Q: The target is a kinase-like protein from Gloeophyllaceae.

Target sequence: MNHRNVLQCYGLCWNFGPFPGLVIPFCENGNILQYLSRHPDVDRVQLLIEVSAGLQYLHSNDVVHGDLRACNILIDQQGTPRLSDTGLCYVLSEADFTRISTGGVCRWTAPEVLLDESIEIPFTSRSDIYAFGMTILEVFTGQIPFHHIRQDSAVIFAVIGGARPHRSEGQMDDSIWEIIESCWATNPKDRPNASVVHRWLSCILSQQLFAHPGF

Starting minibinder: MSTKKSGAEQFREFMPPEPGPLIIPFLPPDPDDPNIRYILILVLSPDGEVLRQLTVTITEDDDGDVDTVVTEDDDPPEIDDLDIELFPQQ

Predicted structure:
Amino acid sequence: MNHRNVLQCYGLCWNFGPFPGLVIPFCENGNILQYLSRHPDVDRVQLLIEVSAGLQYLHSNDVVHGDLRACNILIDQQGTPRLSDTGLCYVLSEADFTRISTGGVCRWTAPEVLLDESIEIPFTSRSDIYAFGMTILEVFTGQIPFHHIRQDSAVIFAVIGGARPHRSEGQMDDSIWEIIESCWATNPKDRPNASVVHRWLSCILSQQLFAHPGF
Amino acid sequence: MSTKKSGAEQFREFMPPEPGPLIIPFLPPDPDDPNIRYILILVLSPDGEVLRQLTVTITEDDDGDVDTVVTEDDDPPEIDDLDIELFPQQ
Repeated sequence: MNHRNVLQCYGLCWNFGPFPGLVIPFCENGNILQYLSRHPDVDRVQLLIEVSAGLQYLHSNDVVHGDLRACNILIDQQGTPRLSDTGLCYVLSEADFTRISTGGVCRWTAPEVLLDESIEIPFTSRSDIYAFGMTILEVFTGQIPFHHIRQDSAVIFAVIGGARPHRSEGQMDDSIWEIIESCWATNPKDRPNASVVHRWLSCILSQQLFAHPGF
Repeated sequence: MSTKKSGAEQFREFMPPEPGPLIIPFLPPDPDDPNIRYILILVLSPDGEVLRQLTVTITEDDDGDVDTVVTEDDDPPEIDDLDIELFPQQ
């Protein structure tokens, strides 16, 4: 599998560390939040269009990402966003260790995944879209979802009860907020798929260009 | 008041001008403190030789604030001592 918006894993390294190591290209610009902090004039919508294209590619091949959040969107040397390899999620699902900042992963986790204490419900393409809504919020605010709530257990209870992050004044256009809200709909069937989100973001970019004509 | 460099800033200081691939195995959490996580990183040259080994230590306090320290480890392995399985290219 190969796509310009997905991080290509070149292979595995079996004898370095207690778990298989991933052989991956170096993304010189770090994650998308680090990149935007150093390049604040980069168009967030353009980056998110490309992220949605990567997500669409994964979903069209029946691959669920399973850990979509801003820190897992890396920026390569050319400024191109790349989703981390989803194989990491499946390789590490049976390990006791977790990704960096493990206490925060619930903030991107869809309520139907959080609710099943008795049977492990696998992540789905629709839970990826929920996580993508939270990721779009991160990209525009620079803050993790529910940043005003310190305890992860409180976030879990709030989300199960139907709560979602509040919109901060002046951080994004209404059209972006509408995409975010659609992505984090409580019923997975009400969430758009990745191709729909890609089209919505592309439409927004076109509107921005016509709002500032270069003539 | 702390003016520490971010983990990304610290990591970037170890990177050569033209880095090759990374190899990233995960280490288990510290058994004595579940709020400490480690990431081990090998930095390769474009020719595939091991340039350095780094440890990223991530500590999360009770407030959820994360502190990241990147250190260079001694005695990185040679590439020929690593058991690398490359995936077929498409």

All structures and binding effects here come from computation, with none measured.

The first mutation is E85L. The binder's Glu85 pairs backbones with target Leu12 and hydrogen-bonds to target Trp14. What happens with leucine?

A: The modelled interaction gets much weaker, and the binder has no reliable placement. Leucine's side chain cannot hydrogen-bond, so the link to Trp14 may matter. The starting design remains the template.

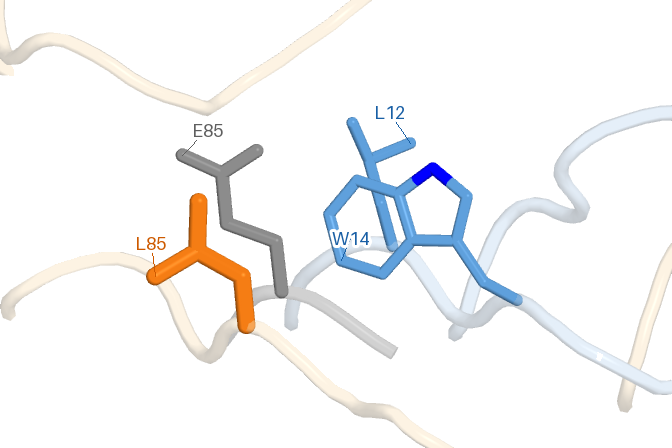
E85L beside target Leu12 and Trp14, with the old side chain gray, the new one orange and target residues blue. In every panel, a dashed line is a polar contact in that particular model; a bond that most other predictions lack is treated as absent in the text.

Q: What about F26Y/L82M? Binder Phe26 rests against target Phe97, and binder Leu82 against target Cys13.

A: Predicted binding is reduced. Tyr26 meets target Phe19 instead, while Met82 touches target Cys13 and Phe16. Hydrogen bonds from the backbones of binder Asp81 and Asp83 to target Asn15 disappear, which may outweigh the added packing.

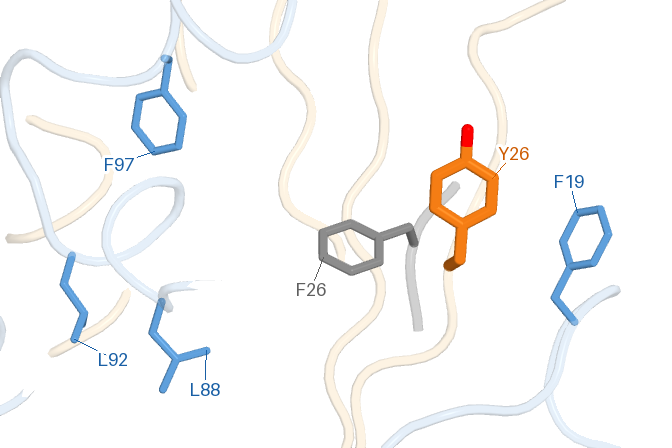
F26Y with target Phe19, Leu88, Leu92 and Phe97.

Q: M15D/F26N changes binder Met15, which lies against the target's Phe26, and the binder's own Phe26, which touches target Phe97. How does it fare?

A: It is far less likely to bind, by the model, which cannot place it with confidence. Both mutations put small polar groups where hydrophobic ones meet aromatic rings, so either could be responsible.

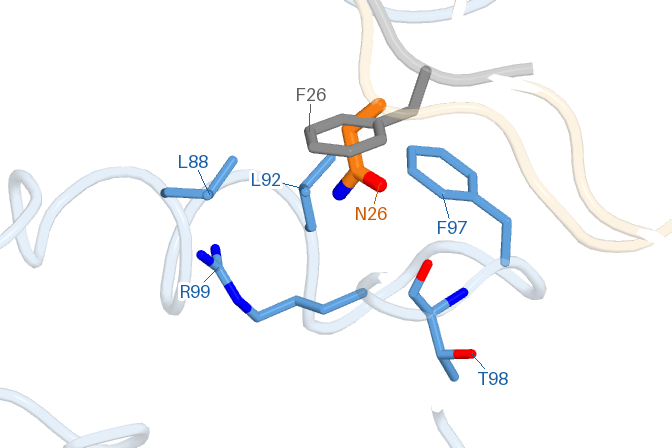
F26N overlaid on the template's pose, near target Leu88, Leu92 and Phe97.

Q: Binder Pro19, in a loop, also touches target Phe26. What does P19L do?

A: It is predicted to be strongly deleterious, leaving the binding mode uncertain. Leucine is hydrophobic too, so the likelier loss is proline's restraint on the loop leading into the first strand.

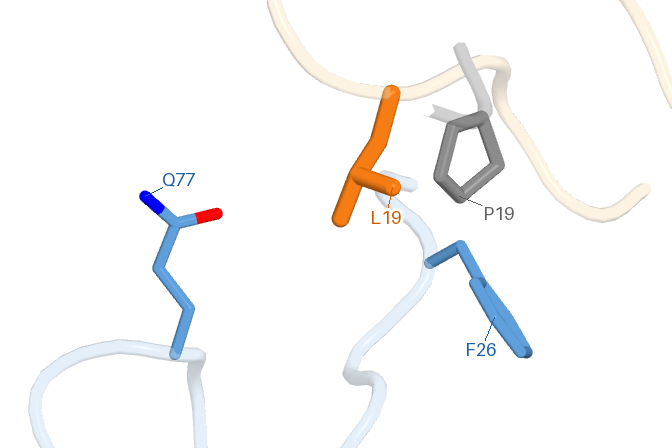
P19L with target Phe26 and Gln77.

Q: In L27Y/D83H, binder Leu27 starts against target Pro18. Binder Asp83 pairs backbones with target Trp14 and hydrogen-bonds to target Asn15. What is the result?

A: Predicted binding drops sharply. Tyr27 finds no lasting partner, and His83 keeps Trp14 but loses Asn15. The hydrogen bond from binder Glu85 to Trp14 also goes, as does the salt bridge from binder Asp65 to target Arg150. Several polar links seem to suffer together.

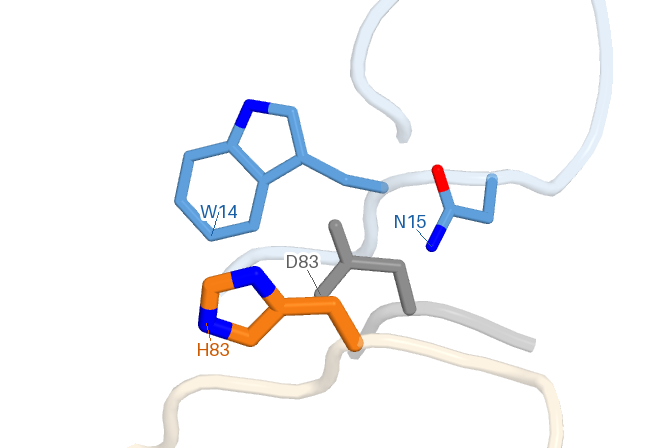
D83H with target Trp14 and Asn15.

Q: Binder Val66 only grazes target Ser101. How does V66T compare?

A: It is predicted to be neutral and is not carried forward. Thr66 just brushes target Ala95, Phe97 and Thr98. A similarly shaped residue at the fringe probably has little to gain or lose.

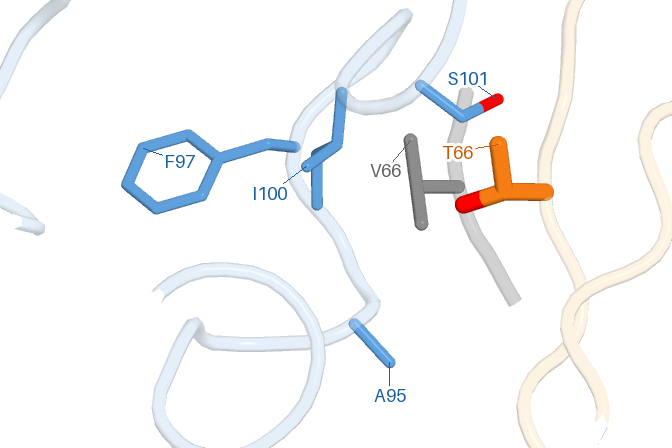
V66T with target Ala95, Phe97, Ile100 and Ser101.

Q: Binder Leu22 pairs backbones with target Ile24 and leans on target Phe26. What comes of L22F?

A: The modelled interaction gets weaker. Phe22 keeps both contacts, but elsewhere the binder gains touches on target Glu94 and Val91 while losing the Arg150 salt bridge and the contact of its Leu86 with target Tyr10. The larger ring may nudge the binder out of position.

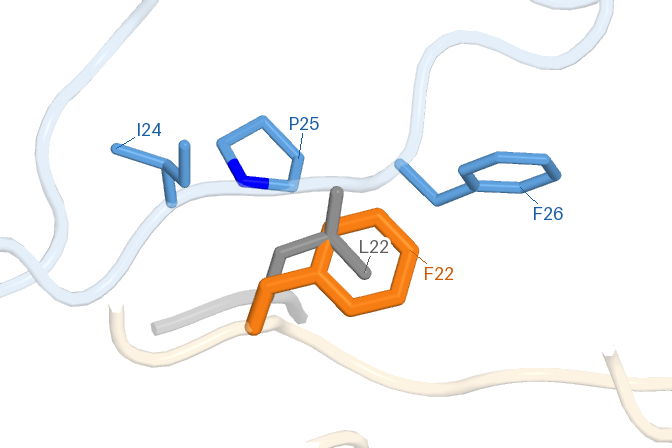
L22F with target Ile24, Pro25 and Phe26.

Q: And P21R/R37K? Binder Pro21 sits against target Tyr10, while binder Arg37 has no regular partner on the target.

A: Predicted binding is greatly reduced, with no dependable pose. Replacing a rigid ring beside a tyrosine with a flexible, charged chain is the likelier cause, though the mutations are not separated.

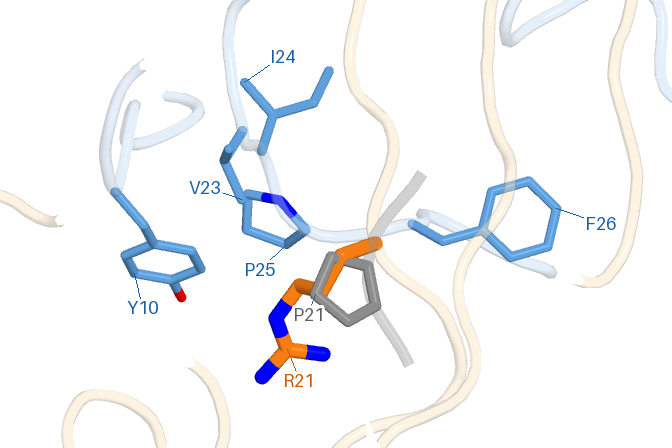
P21R with target Tyr10, Val23, Ile24, Pro25 and Phe26.

Q: D62R/D81H replaces binder Asp62, which makes no consistent target contact, and binder Asp81, whose backbone hydrogen-bonds to target Asn15. What follows?

A: The model finds it much less likely to bind and settles on no clear arrangement. Histidine could keep a backbone bond, so the contacts do not explain this well.

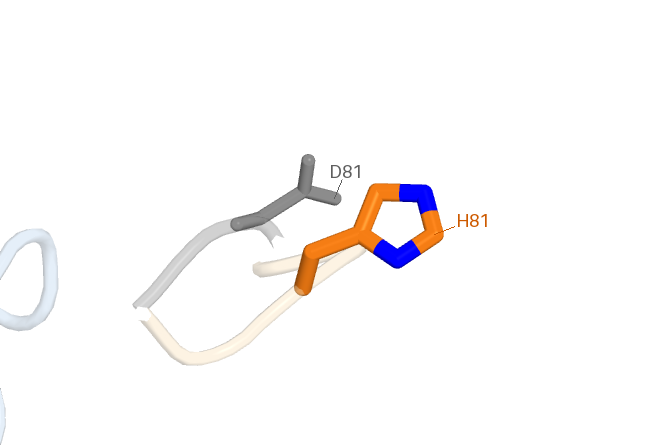
Close-up of D81H on the binder.

Q: L27V/D81M alters the binder residues that meet target Pro18 and Asn15, respectively. How does that go?

A: The pair is predicted to be highly deleterious, and its placement is unreliable. Valine may fall short of Pro18, or aspartate may help shape the loop facing Asn15. Both designs replacing Asp81 also carry another mutation, so its role stays uncertain.

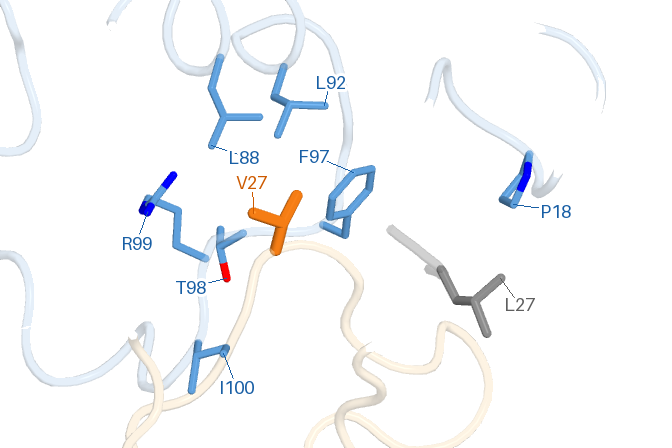
L27V overlaid on the template's pose, with target Pro18, Phe97 and nearby residues.

Q: In G20Y/D65E, binder Gly20 begins in slight contact with target Phe26, and binder Asp65 forms the salt bridge with target Arg150. What is the effect?

A: Predicted binding is reduced. Tyr20 gains a backbone hydrogen bond with target Phe26, but binder Pro19 leaves that residue and Glu65 loses the salt bridge. Keeping the charge is apparently not enough to keep the pairing.

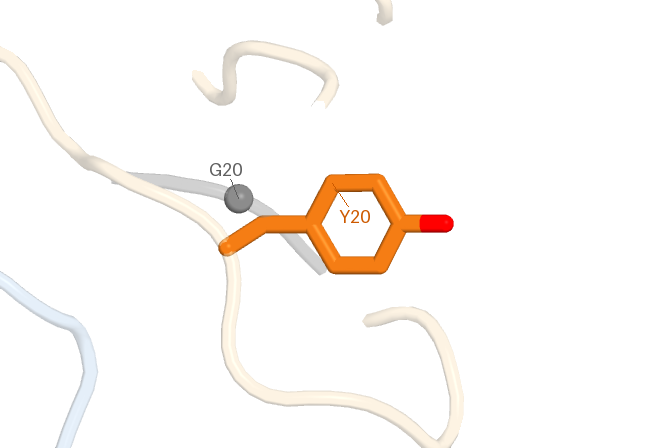
Close-up of G20Y on the binder.

Q: What about I24Y/L82Q? Binder Ile24 pairs backbones with target Leu22, and binder Leu82 touches target Cys13.

A: The modelled interaction becomes far weaker, without a trustworthy pose. Tyrosine may crowd the paired strands, while glutamine puts a polar group at a hydrophobic contact.

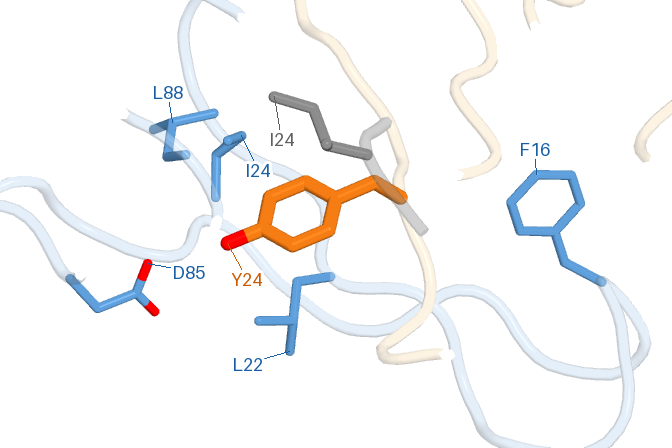
I24Y with target Phe16, Leu22, Ile24, Asp85 and Leu88.

Q: I24L/L40I swaps isomers at binder Ile24, paired with target Leu22, and binder Leu40, which touches target Phe16. How does it do?

A: It is much less likely to bind, by the model, and no convincing complex emerges. Hydrophobicity hardly changes, so shape probably matters. Isoleucine's branch near the backbone may suit the strand at 24, although L40I could also contribute.

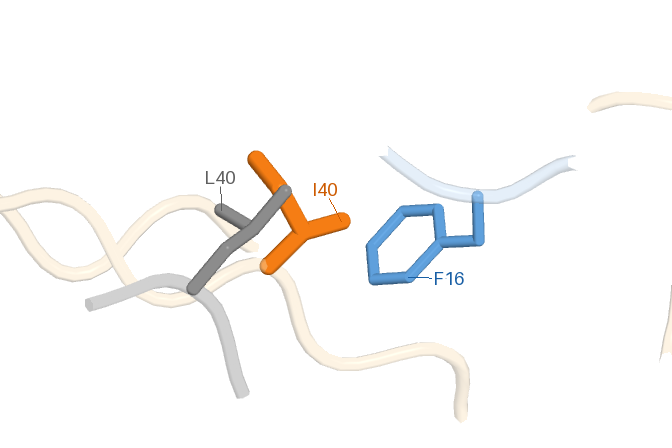
L40I overlaid on the template's pose, beside target Phe16.

Q: What does I24Y do alone, at that backbone pairing with target Leu22?

A: It is predicted to be deleterious. The binder shifts, Tyr24 holds no stable contact, and links to target Gly17, Pro18 and Arg150 vanish. The ring seems too bulky for the pairing. The loss is smaller than with I24Y/L82Q, suggesting that glutamine adds a cost of its own.

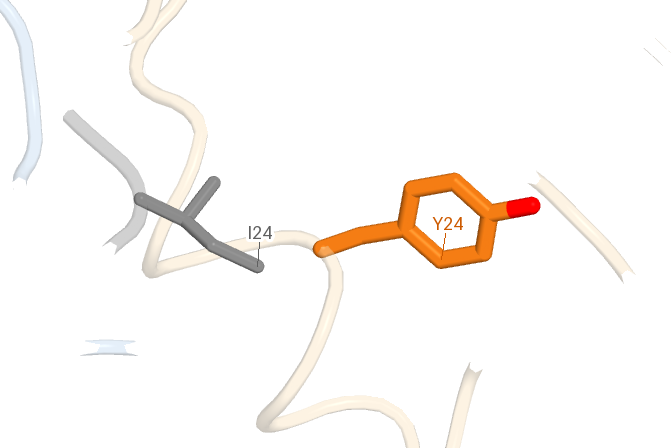
I24Y, with the template overlaid on the variant's pose.

Q: Binder Arg12, in the helix, hydrogen-bonds to the backbone of target Glu28 and lies near target Arg38. What happens with R12F?

A: Predicted binding is improved, and this design becomes the template. Phe12 settles against target Phe26 and Leu92. Covering that hydrophobic patch and removing repulsion from Arg38 probably repay the lost hydrogen bond.

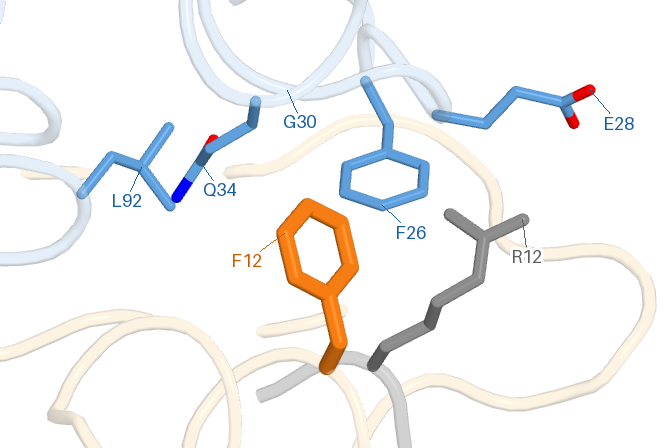
R12F with target Phe26, Glu28, Gly30, Gln34 and Leu92.

Q: On that template, binder Pro25 and Leu40 both touch target Phe16. How does P25W/L40R fare?

A: The modelled interaction gets stronger, so both mutations join the template. Trp25 spreads over target Cys13, Phe16 and Gly21 and hydrogen-bonds to the backbone of target Asn15. Arg40 lies against Phe16 and bonds to its backbone. Both side chains combine a broad surface with a hydrogen-bond donor, which plausibly suits this loop's aromatic ring and carbonyls. Neither can be credited alone.

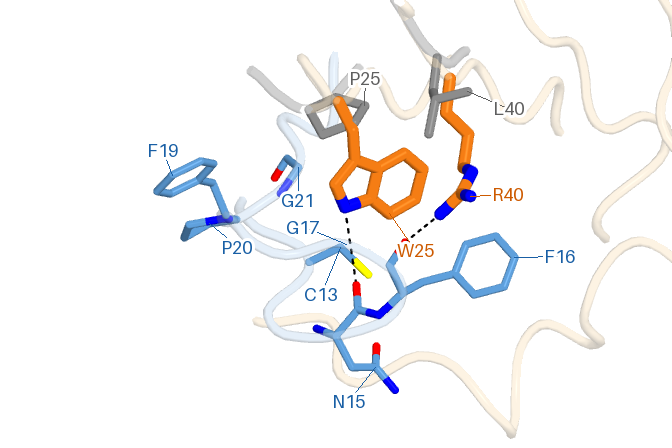
P25W/L40R with target Cys13, Asn15, Phe16 and Gly21.

Q: Binder Phe26 now contacts target Thr86 and Gly87, and binder Leu42 contacts target Phe16. What does F26I/L42M do?

A: The pair is predicted to be beneficial and is carried into the template. Ile26 stays on Gly87 and Met42 on Phe16, though binder Arg40 and Gln53 stop packing against that ring. Binder Ile39 gains target Tyr90 and Val91, and binder Ile24 reaches Thr86. A compact hydrophobic residue at 26, unlike the earlier tyrosine or asparagine, may let these surfaces close together, but methionine's share is unknown.

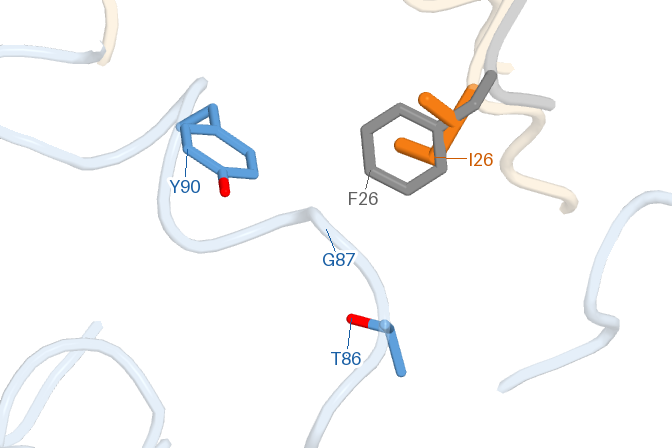
F26I with target Thr86, Gly87 and Tyr90.

Q: In A8V/L22F, binder Ala8 has a backbone hydrogen bond with target Val91 and touches target Leu92. Binder Leu22 still meets target Ile24 and Phe26. What is the outcome?

A: Predicted binding is sharply reduced. Val8 keeps alanine's contacts, and Phe22 adds target Pro25 and Leu88. However, binder Ile24 loses target Thr86 and Leu88, and binder Trp25 loses its hydrogen bond to Asn15. The extra bulk probably displaces these neighbours, consistent with L22F alone, though valine may contribute.

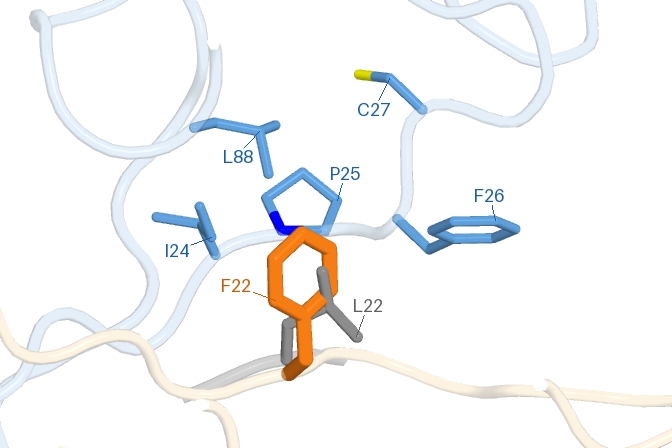
L22F with target Ile24, Pro25, Phe26, Cys27 and Leu88.

Q: Which design is best overall?

A: The template carrying R12F/P25W/F26I/L40R/L42M. It is far more likely to bind than the starting design, by the model, and its interface is predicted with confidence.

Final sequence: MSTKKSGAEQFFEFMPPEPGPLIIWILPPDPDDPNIRYIRIMVLSPDGEVLRQLTVTITEDDDGDVDTVVTEDDDPPEIDDLDIELFPQQ

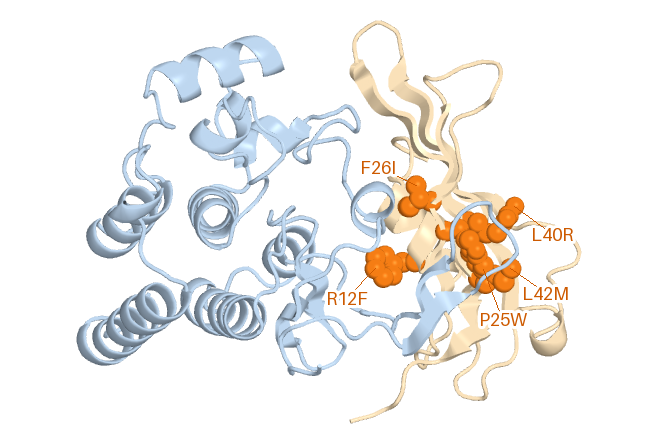
The final complex, with the target pale blue, the binder pale orange and side chains that differ from the start as orange spheres.

Q: What does this target want from a binder?

A: The predictions favor backbone pairing along two stretches: binder Leu22 and Ile24 with target Ile24 and Leu22, and binder Asp83, Glu85 and Phe87 with target Trp14, Leu12 and Tyr10. They favor keeping leucine at 22, isoleucine at 24, a hydrophobic residue at 82 and a hydrogen-bonding side chain at 85.

Around those strands, they favor hydrophobic cover for target Phe26 and Leu92, supplied by binder Phe11, Phe12, Met15 and Pro19. The target's Asn15–Phe16 loop appears to suit large hydrogen-bond donors, Trp25 and Arg40, with Met42 alongside. Compact Ile26 and nearby Ile39 fit the surface from target Gly87 to Val91.

The changes to avoid, by the model, are aromatic bulk at binder positions 22 and 24, leucine at 85 or 19, and positive charge near target Arg38. With less certainty, since they come only in pairs, the predictions also disfavor polar residues at 15, 26 and 82 and replacing Pro21, Leu27, Asp81 or Asp83. A new contact seems to help only when the surrounding strands stay in place.